# Working through changes to a minibinder for a DUF4279 protein

Target, a DUF4279 domain-containing protein from Gammaproteobacteria (possibly one domain of it): MCAFLFFYGRQRYAALAIFSSALGPFMGAFEYSQATLRIFGDDLIPEDVSNLLGGTATKSKKKGDEDVSKISGKVRIAKTGSWHFQAKKREPEDLNAQIEAILSQLTSDLAIWKKLYQSYKVDMFCGLFMGNWNDGFSLSPEIMLALGQRGIVLSLDVYSGSDD

Starting minibinder, 65 residues: MKRLIFRLLLPREDYEPLKDDDAFTIEMKGNKAIVIIEDELAAIAVEYFNEDWDMELLSEEEIPN

Predicted structure:
């Protein structure tokens, strides 16, 4: 464990960088994880994105599309176009496997990815769901390189477990 | 009325469209959603949230109107 446990984040000061190598990939794992490749744009046509990427969206909408509630019949209007490609949930967390599963099903042509991130907002949106007071994860060099080469923003959303 | 508690299987942002529905209220808390809904609609809602929204039912509780 790191010897600097009590001096940062709560109090002041000092010595800071409390955490570093002591927080290796084998700290408490997140209870589960989810990864979704997301592409947004007002002029996005889902079929065109699917054709460019060589994959079928898990969920997609054109701006103006209607979504009808099965409970109330309320109609919701999409405020922008979107194209989502979801990995299967992993429990316990395995974000590397989820990102790998997504990218391996889509084109490896970096010129296509460049067209996408120049025209649209593109991210890998990752949910990390805590099971413990202190959980950690890591990304492999291969996954980091793959995301960087494709201009994909890594977006992390970390959720506490129970608030009981 | 019923209080339904679900475990979320997607990032919280993906559930934002559900907040705009007059048939129930939904509040996100940590990795869970808390839904308040009329008794008559609860069974349909459990099926809808599980099948269409990737939510896992954890508990169901009758509450006063």
């Amino acid at each position: 464990m790191c010897a600097f446990l009590f001096f940062y984040g709560r109090q002041r000061y000092a010595a800071l960088a409390i955490f570093s190598s002591a927080l290796g990939p084998f700290m408490g794992a997140f209870e589960y994880s989810q990864a979704t490749l997301r592409i947004f744009g007002d002029d996005l046509i889902p079929e065109d994105v699917s054709n460019l990427l060589g994959g079928t969206a898990t969920k997609s909408k054109k701006k103006g599309d209607e979504d009808v509630s099965k409970i109330s019949g309320k109609v919701r209007i999409a405020k922008t176009g979107s194209w989502h490609f979801q990995a299967k949930k992993r429990e316990p967390e395995d974000l590397n496997a989820q990102i790998e599963a997504i990218l391996s099903q889509l084109t490896s042509d970096l010129a296509i990815w460049k067209k996408l991130y120049q025209s649209y907002k593109v991210d890998m949106f990752c949910g990390l769901f805590m099971g413990n007071w202190n959980d950690g994860f890591s990304l492999s060099p291969e996954i980091m390189l793959a995301l960087g080469q494709r201009g994909i923003v890594l977006s992390l959303d970390v959720y506490s477990g129970s608030d009981d | 009325m019923k209080r339904l508690i679900f475990r979320l299987l997607l990032p919280r942002e993906d559930y934002e469209p559900l907040k705009d529905d007059d048939a129930f209220t939904i509040e996100m808390k940590g990795n869970k959603a808390i839904v308040i809904i009329e008794d008559e609609l609860a069974a349909i809602a459990v099926e809808y949230f599980n099948e269409d929204w990737d939510m896992e039912l954890l508990s169901e509780e009758e509450i006063p109107n």

The binder's second helix and the loop carrying its Asp21 gather around target residues Ser69 to Ser72, with target Arg76 nearby. Binder residues 7 to 13 reach target strands bearing Tyr32, Phe125 and Tyr159. Below, residues belong to the binder unless marked as the target's.

All structures and shifts in binding are computed predictions, unconfirmed by measurement.

## 1. P17W/D54N

Pro17, in the first helix, has a backbone hydrogen bond with target Arg76, while Asp54 grazes target Lys59 and Gln86. What do tryptophan and asparagine do here?

Result: The design scores level with the start and is set aside. Trp17 rests against target Ser69 and Arg76, and Asn54 hydrogen-bonds to target Gln86. Losing Asp21's salt bridge to target Arg76 may cancel these gains.

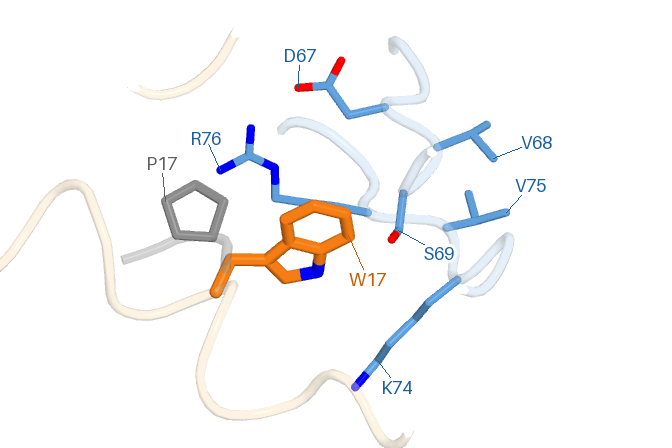
P17W, with the old side chain gray, the new one orange, and target residues including Ser69 and Arg76 blue. These views use one predicted model apiece and draw its polar contacts as dashes; the text goes by what most predictions agree on, which may be fewer bonds.

## 2. R7L/P17E

Arg7, on the first strand, lies against target Tyr32 and pairs with target Glu91, close to positively charged target Lys89. What if it becomes leucine while Pro17 turns acidic?

Result: Predicted binding is about unchanged, and neither change is kept. Leu7 has no lasting contact, perhaps offset by Glu17 packing against target Arg76.

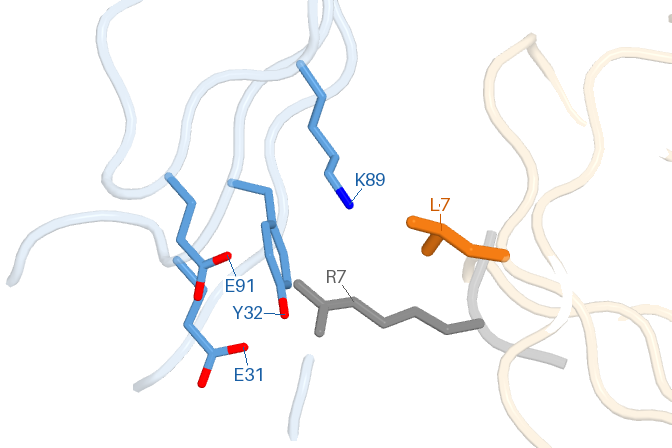
R7L beside target Tyr32, Lys89 and Glu91.

## 3. D21Y/I44A

Asp21 hydrogen-bonds to target Ser69 and Ser72 and pairs with target Arg76. Ile44, in the second helix, brushes target Lys70. How do tyrosine and alanine compare?

Result: They are predicted to destabilize the complex greatly, and the binder cannot be placed reliably. Tyrosine probably cannot replace a compact carboxylate serving several polar partners, though I44A may contribute.

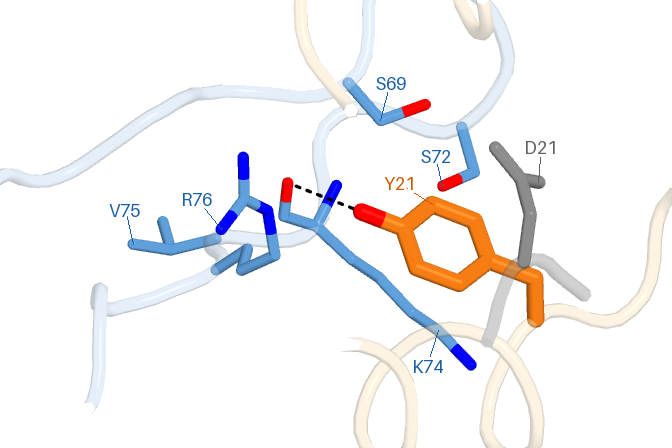
D21Y with target Ser69, Ser72 and Arg76.

## 4. R12Y/Y48Q/F49W

Arg12 meets target Tyr159 through packing and a backbone hydrogen bond. In the second helix, Tyr48 covers target Ser69, Lys70 and Ile71, and Phe49 also touches that isoleucine. What follows from rearranging the aromatics?

Result: The design scores below the start. Tyr12 and Trp49 preserve their predecessors' contacts, but Gln48 only skims target Lys70, and Ala23 and Ala45 leave target Ile71. The missing ring at 48 is a likely cause.

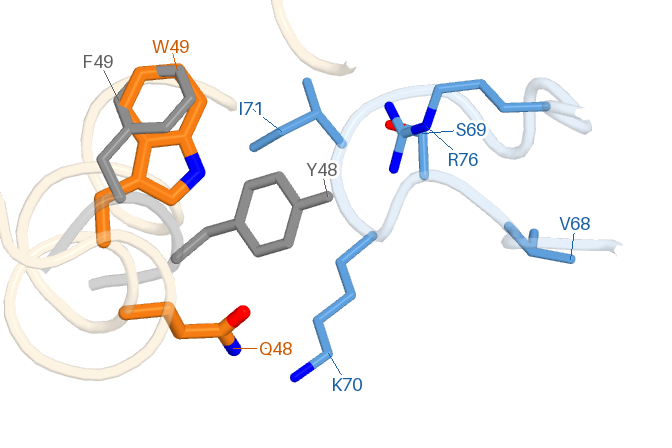
Y48Q/F49W near target Ser69, Lys70 and Ile71.

## 5. E13D/A45W/Y48W

Glu13, in the first helix, pairs with target Arg38 and touches target Phe125. Ala45 and Tyr48 both meet target Ile71. How do a shorter acid and two tryptophans fare?

Result: They are expected to hurt binding badly. No dependable pose emerges, so crowding around target Ile71 is only a possible explanation.

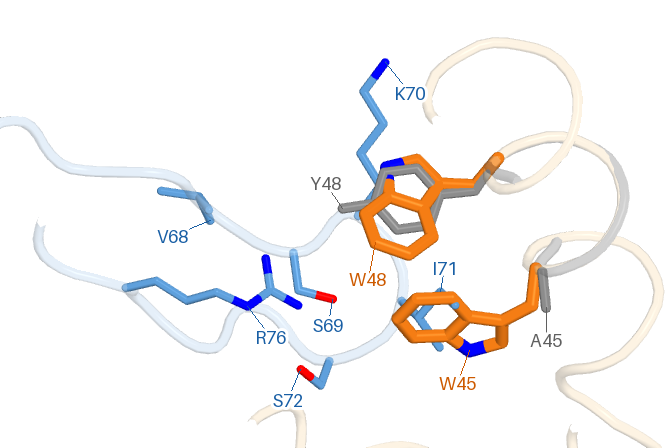
A45W/Y48W overlaid on the earlier pose, by target Lys70 and Ile71.

## 6. I37W/W53N

Ile37, on the third strand, lightly contacts target Ile71, as Trp53 does target Asp67 and Arg76. What if one position gains a tryptophan and the other loses it?

Result: The pair is predicted to impair binding, with the pose uncertain. Such slight contacts explain little; the binder's own packing may be disturbed.

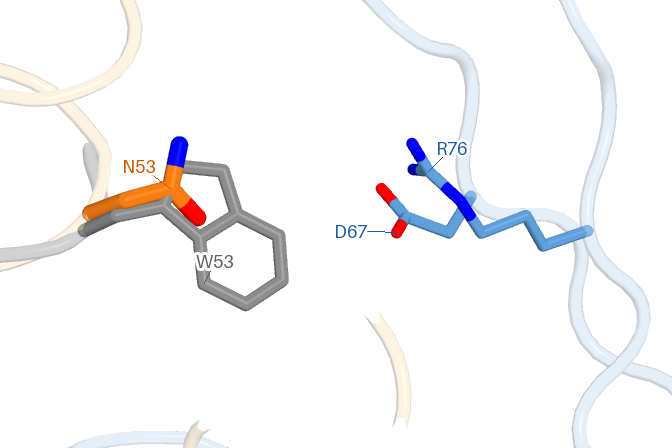
W53N overlaid on the earlier pose, by target Asp67 and Arg76.

## 7. E13N/I44Y/Y48W

Glu13 pairs with target Arg38, while Ile44 and Tyr48 face target Lys70. What comes of neutralizing the first and enlarging the others?

Result: This design scores below the start. Trp48 keeps tyrosine's contacts, but Asn13 disengages and Tyr44 merely grazes target Ile71. Asp21 also loses its salt bridge, and Phe49 its packing. These losses together probably explain the drop.

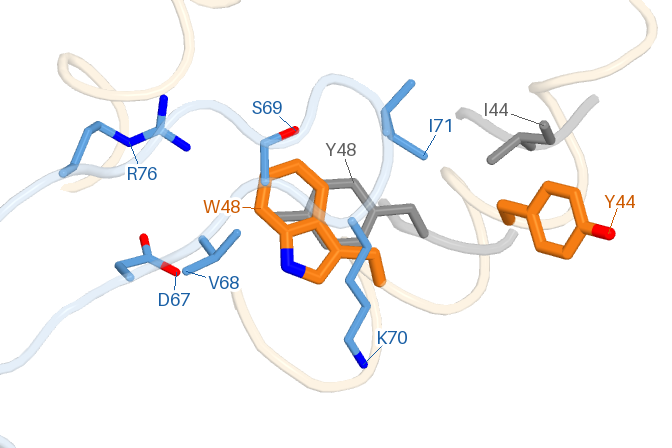
I44Y/Y48W beside target Ser69, Lys70 and Ile71.

## 8. L8F/A23V/I37Y

Leu8 has a backbone hydrogen bond with target Tyr32. Loop residue Ala23 sits against target Ile71 and Ser72, and Ile37 just reaches that isoleucine. What happens when all three grow?

Result: The changes are predicted to destabilize the complex. The added bulk may fit poorly, but the model is too uncertain to show where.

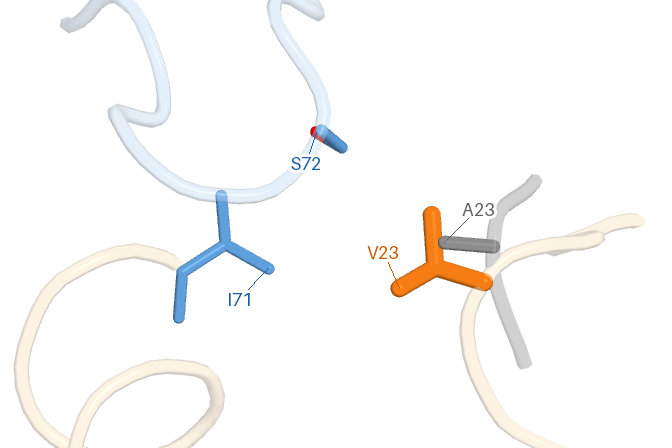
A23V next to target Ile71 and Ser72.

## 9. R12M/Y48F

Arg12 lies against target Tyr159, and Tyr48 against target Ser69 to Ile71. What is the effect of removing a charge and a hydroxyl?

Result: It is expected to hurt, and the binder's placement is unresolved. Tyr48's hydroxyl may matter, although its loss cannot be separated from R12M.

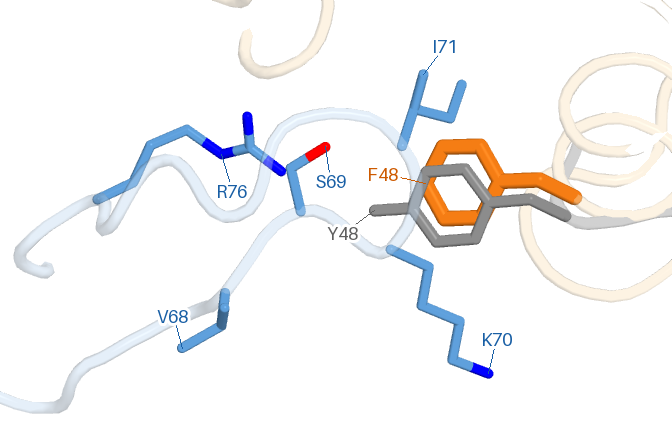
Y48F with target Ser69, Lys70, Ile71 and Arg76.

## 10. R12F/D22Q/G30T

Arg12 contacts target Tyr159. In the loops, Asp22 has no steady partner and Gly30 skims target Tyr159 and Ser160. How does replacing all three turn out?

Result: The design scores far below the start, without a trustworthy pose. Branched threonine might strain a loop shaped around glycine, but no single change can be blamed.

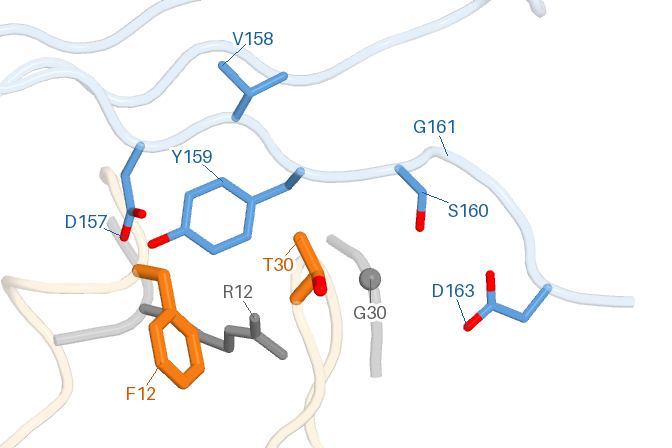
R12F/G30T overlaid on the earlier pose, near target Tyr159 and Ser160.

## 11. D21S/I37F/Y48L

Asp21 bonds to target Ser69, Ser72 and Arg76. Tyr48 covers target Ile71, which Ile37 brushes. What do serine, phenylalanine and leucine bring?

Result: They are predicted to impair binding severely, leaving no reliable arrangement. Removing both the carboxylate and the tyrosine plausibly undoes the hold on this target loop.

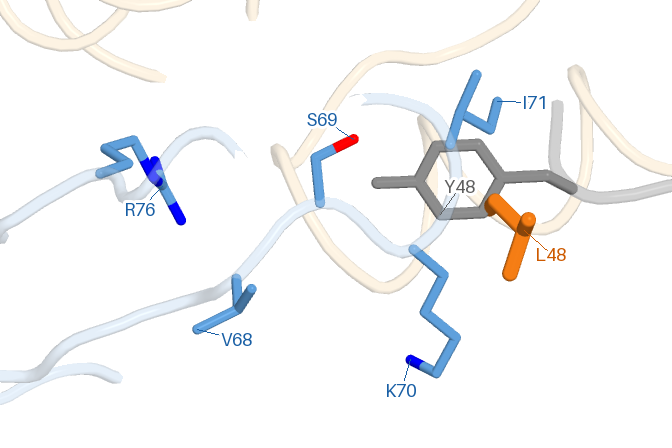
Y48L facing target Ser69, Lys70 and Ile71.

## 12. P17E/D20T

Pro17 has its backbone bond with target Arg76, and Asp20, in the same helix, lightly touches target Lys74 and Arg76. What if the negative charge moves from 20 to 17?

Result: Little difference is expected, and the start remains the best design so far. Glu17 sits near like-charged target Asp67, apparently at little net cost, while Thr20 stays marginal.

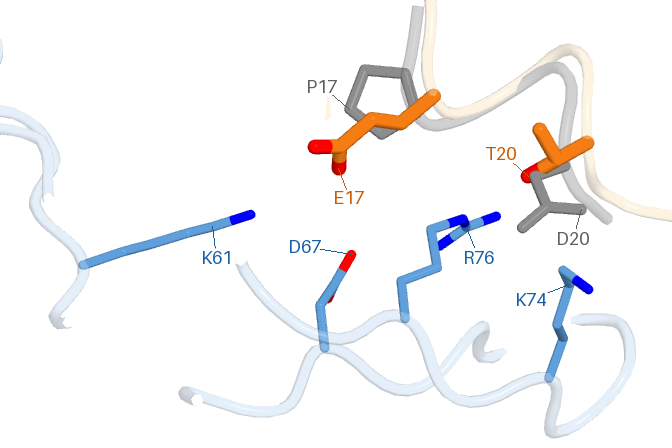
P17E/D20T among target Asp67, Lys74 and Arg76.

## 13. R12Q/D54G

Arg12 engages target Tyr159, and Asp54 sits in a loop at the edge of target Lys59 and Gln86. How do glutamine and glycine perform?

Result: The design scores about the same and is not kept. Gly54 makes no steady contact, while Gln12 retains both the packing and the backbone bond, suggesting that arginine's charge is dispensable here.

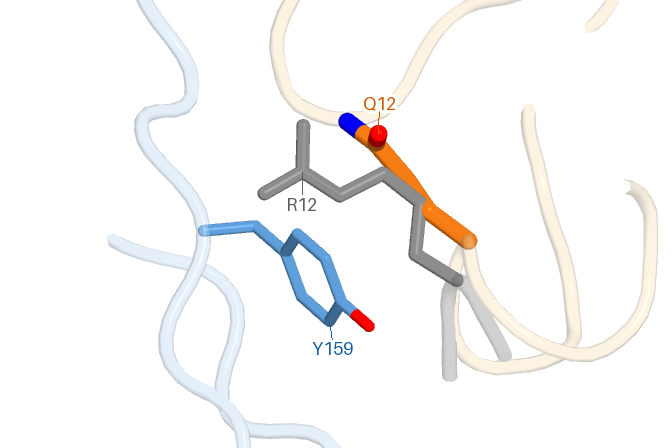
R12Q beside target Tyr159.

## 14. L8S/A23G

Leu8 has its backbone bond with target Tyr32, and Ala23 touches target Ile71 and Ser72. What happens when both shrink?

Result: The pair is predicted to improve binding, giving a new best design so far. Ser8 keeps the backbone bond and Pro11 gains target Tyr159, yet Gly23 makes only slight contact, and Leu41, Ala45 and Phe49 stop packing against target Ile71. The contacts do not readily explain the gain.

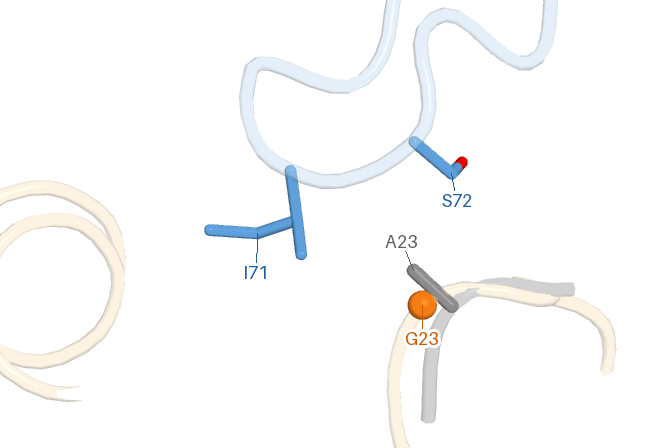
A23G next to target Ile71 and Ser72.

## 15. L9Q/G30N/I37V

With L8S/A23G in place, loop residue Leu9 rests on target Lys89, Gly30 skims target Tyr159 and Ser160, and Ile37 grazes target Ile71. What do two amides and a valine do?

Result: They are predicted to stabilize the complex, and all carry forward. Gln9 lies against target Phe125, Gly127 and Tyr159, Asn30 stays peripheral, and Val37 has no steady contact. Leu10 replaces Arg12 in backbone bonding to target Tyr159, Ser8 loses its bond, and Ile44 and Ala45 settle against target Lys70 and Ile71, respectively. Reseating around Gln9 may drive the gain, though that change is not tested alone.

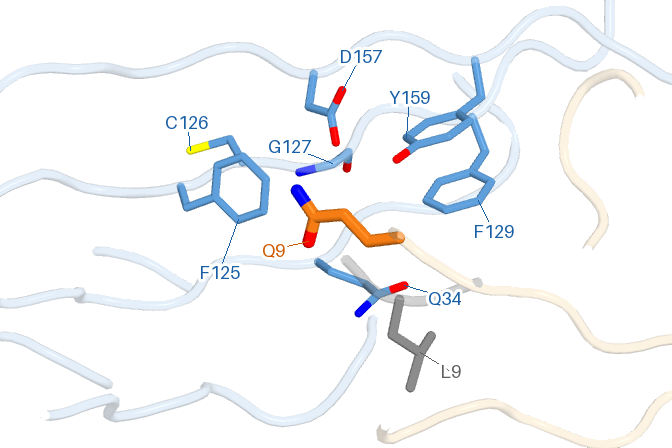
L9Q with the old binder overlaid on the new pose, near target Phe125, Gly127 and Tyr159.

## 16. P17L/N30G/N65Q

In the best design so far, Pro17 only brushes target Arg76, Asn30 skims target Tyr159 to Asp163, and terminal Asn65 has no steady partner. How do leucine, glycine and glutamine compare?

Result: The changes are expected to help and are kept. Leu17 lies against target Arg76, while Gly30 and Gln65 offer little or no contact. Gln9 gains target Phe129, and Asp20 forms a salt bridge with target Lys74. Leucine may suit arginine's long hydrocarbon stem, but the packing gained in designs 1 and 2 brings no net benefit, so context probably matters.

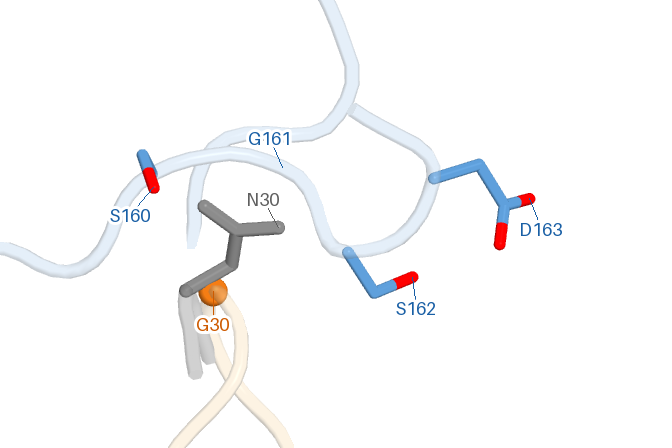
N30G alongside target Ser160 to Asp163.

## What this target wants from a binder

Design 16 is the overall best, carrying L8S/L9Q/P17L/A23G/I37V/N65Q. It scores far above the start, and its interface is predicted with confidence.

Final sequence: MKRLIFRSQLPREDYELLKDDDGFTIEMKGNKAIVIVEDELAAIAVEYFNEDWDMELLSEEEIPQ

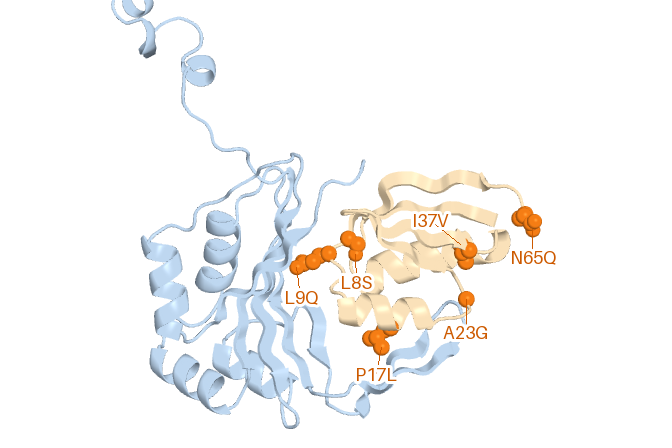
The final complex, with the target pale blue, the binder pale orange, and side chains that differ from the start as orange spheres.

Since changes always come in groups, preferences at single positions are inferences. Around target Ser69 to Arg76, the predictions favor a short acid at 21, bonding to target Ser69, Ser72 and Arg76, and tyrosine at 48, which covers the loop and ends up hydrogen-bonded to target Arg76. Nonpolar Phe24, Ala45 and Phe49 surround target Ile71, and Leu17 meets target Arg76. Acids match the target's lysines: Asp20 with target Lys74, Glu51 and Asp52 with target Lys70, and Asp54 with target Lys89.

On the target's strands, the predictions favor glutamine at 9, which packs among the aromatics while hydrogen-bonding to target Asp157. Backbone bonds join Leu10 to target Tyr159 and Asn31 to target Ser160, and Arg7 pairs with target Glu91.

The predictions also favor small residues at 8 and 23. They weigh against aromatics at 37 and against replacing Asp21, Tyr48 or, less clearly, Glu13.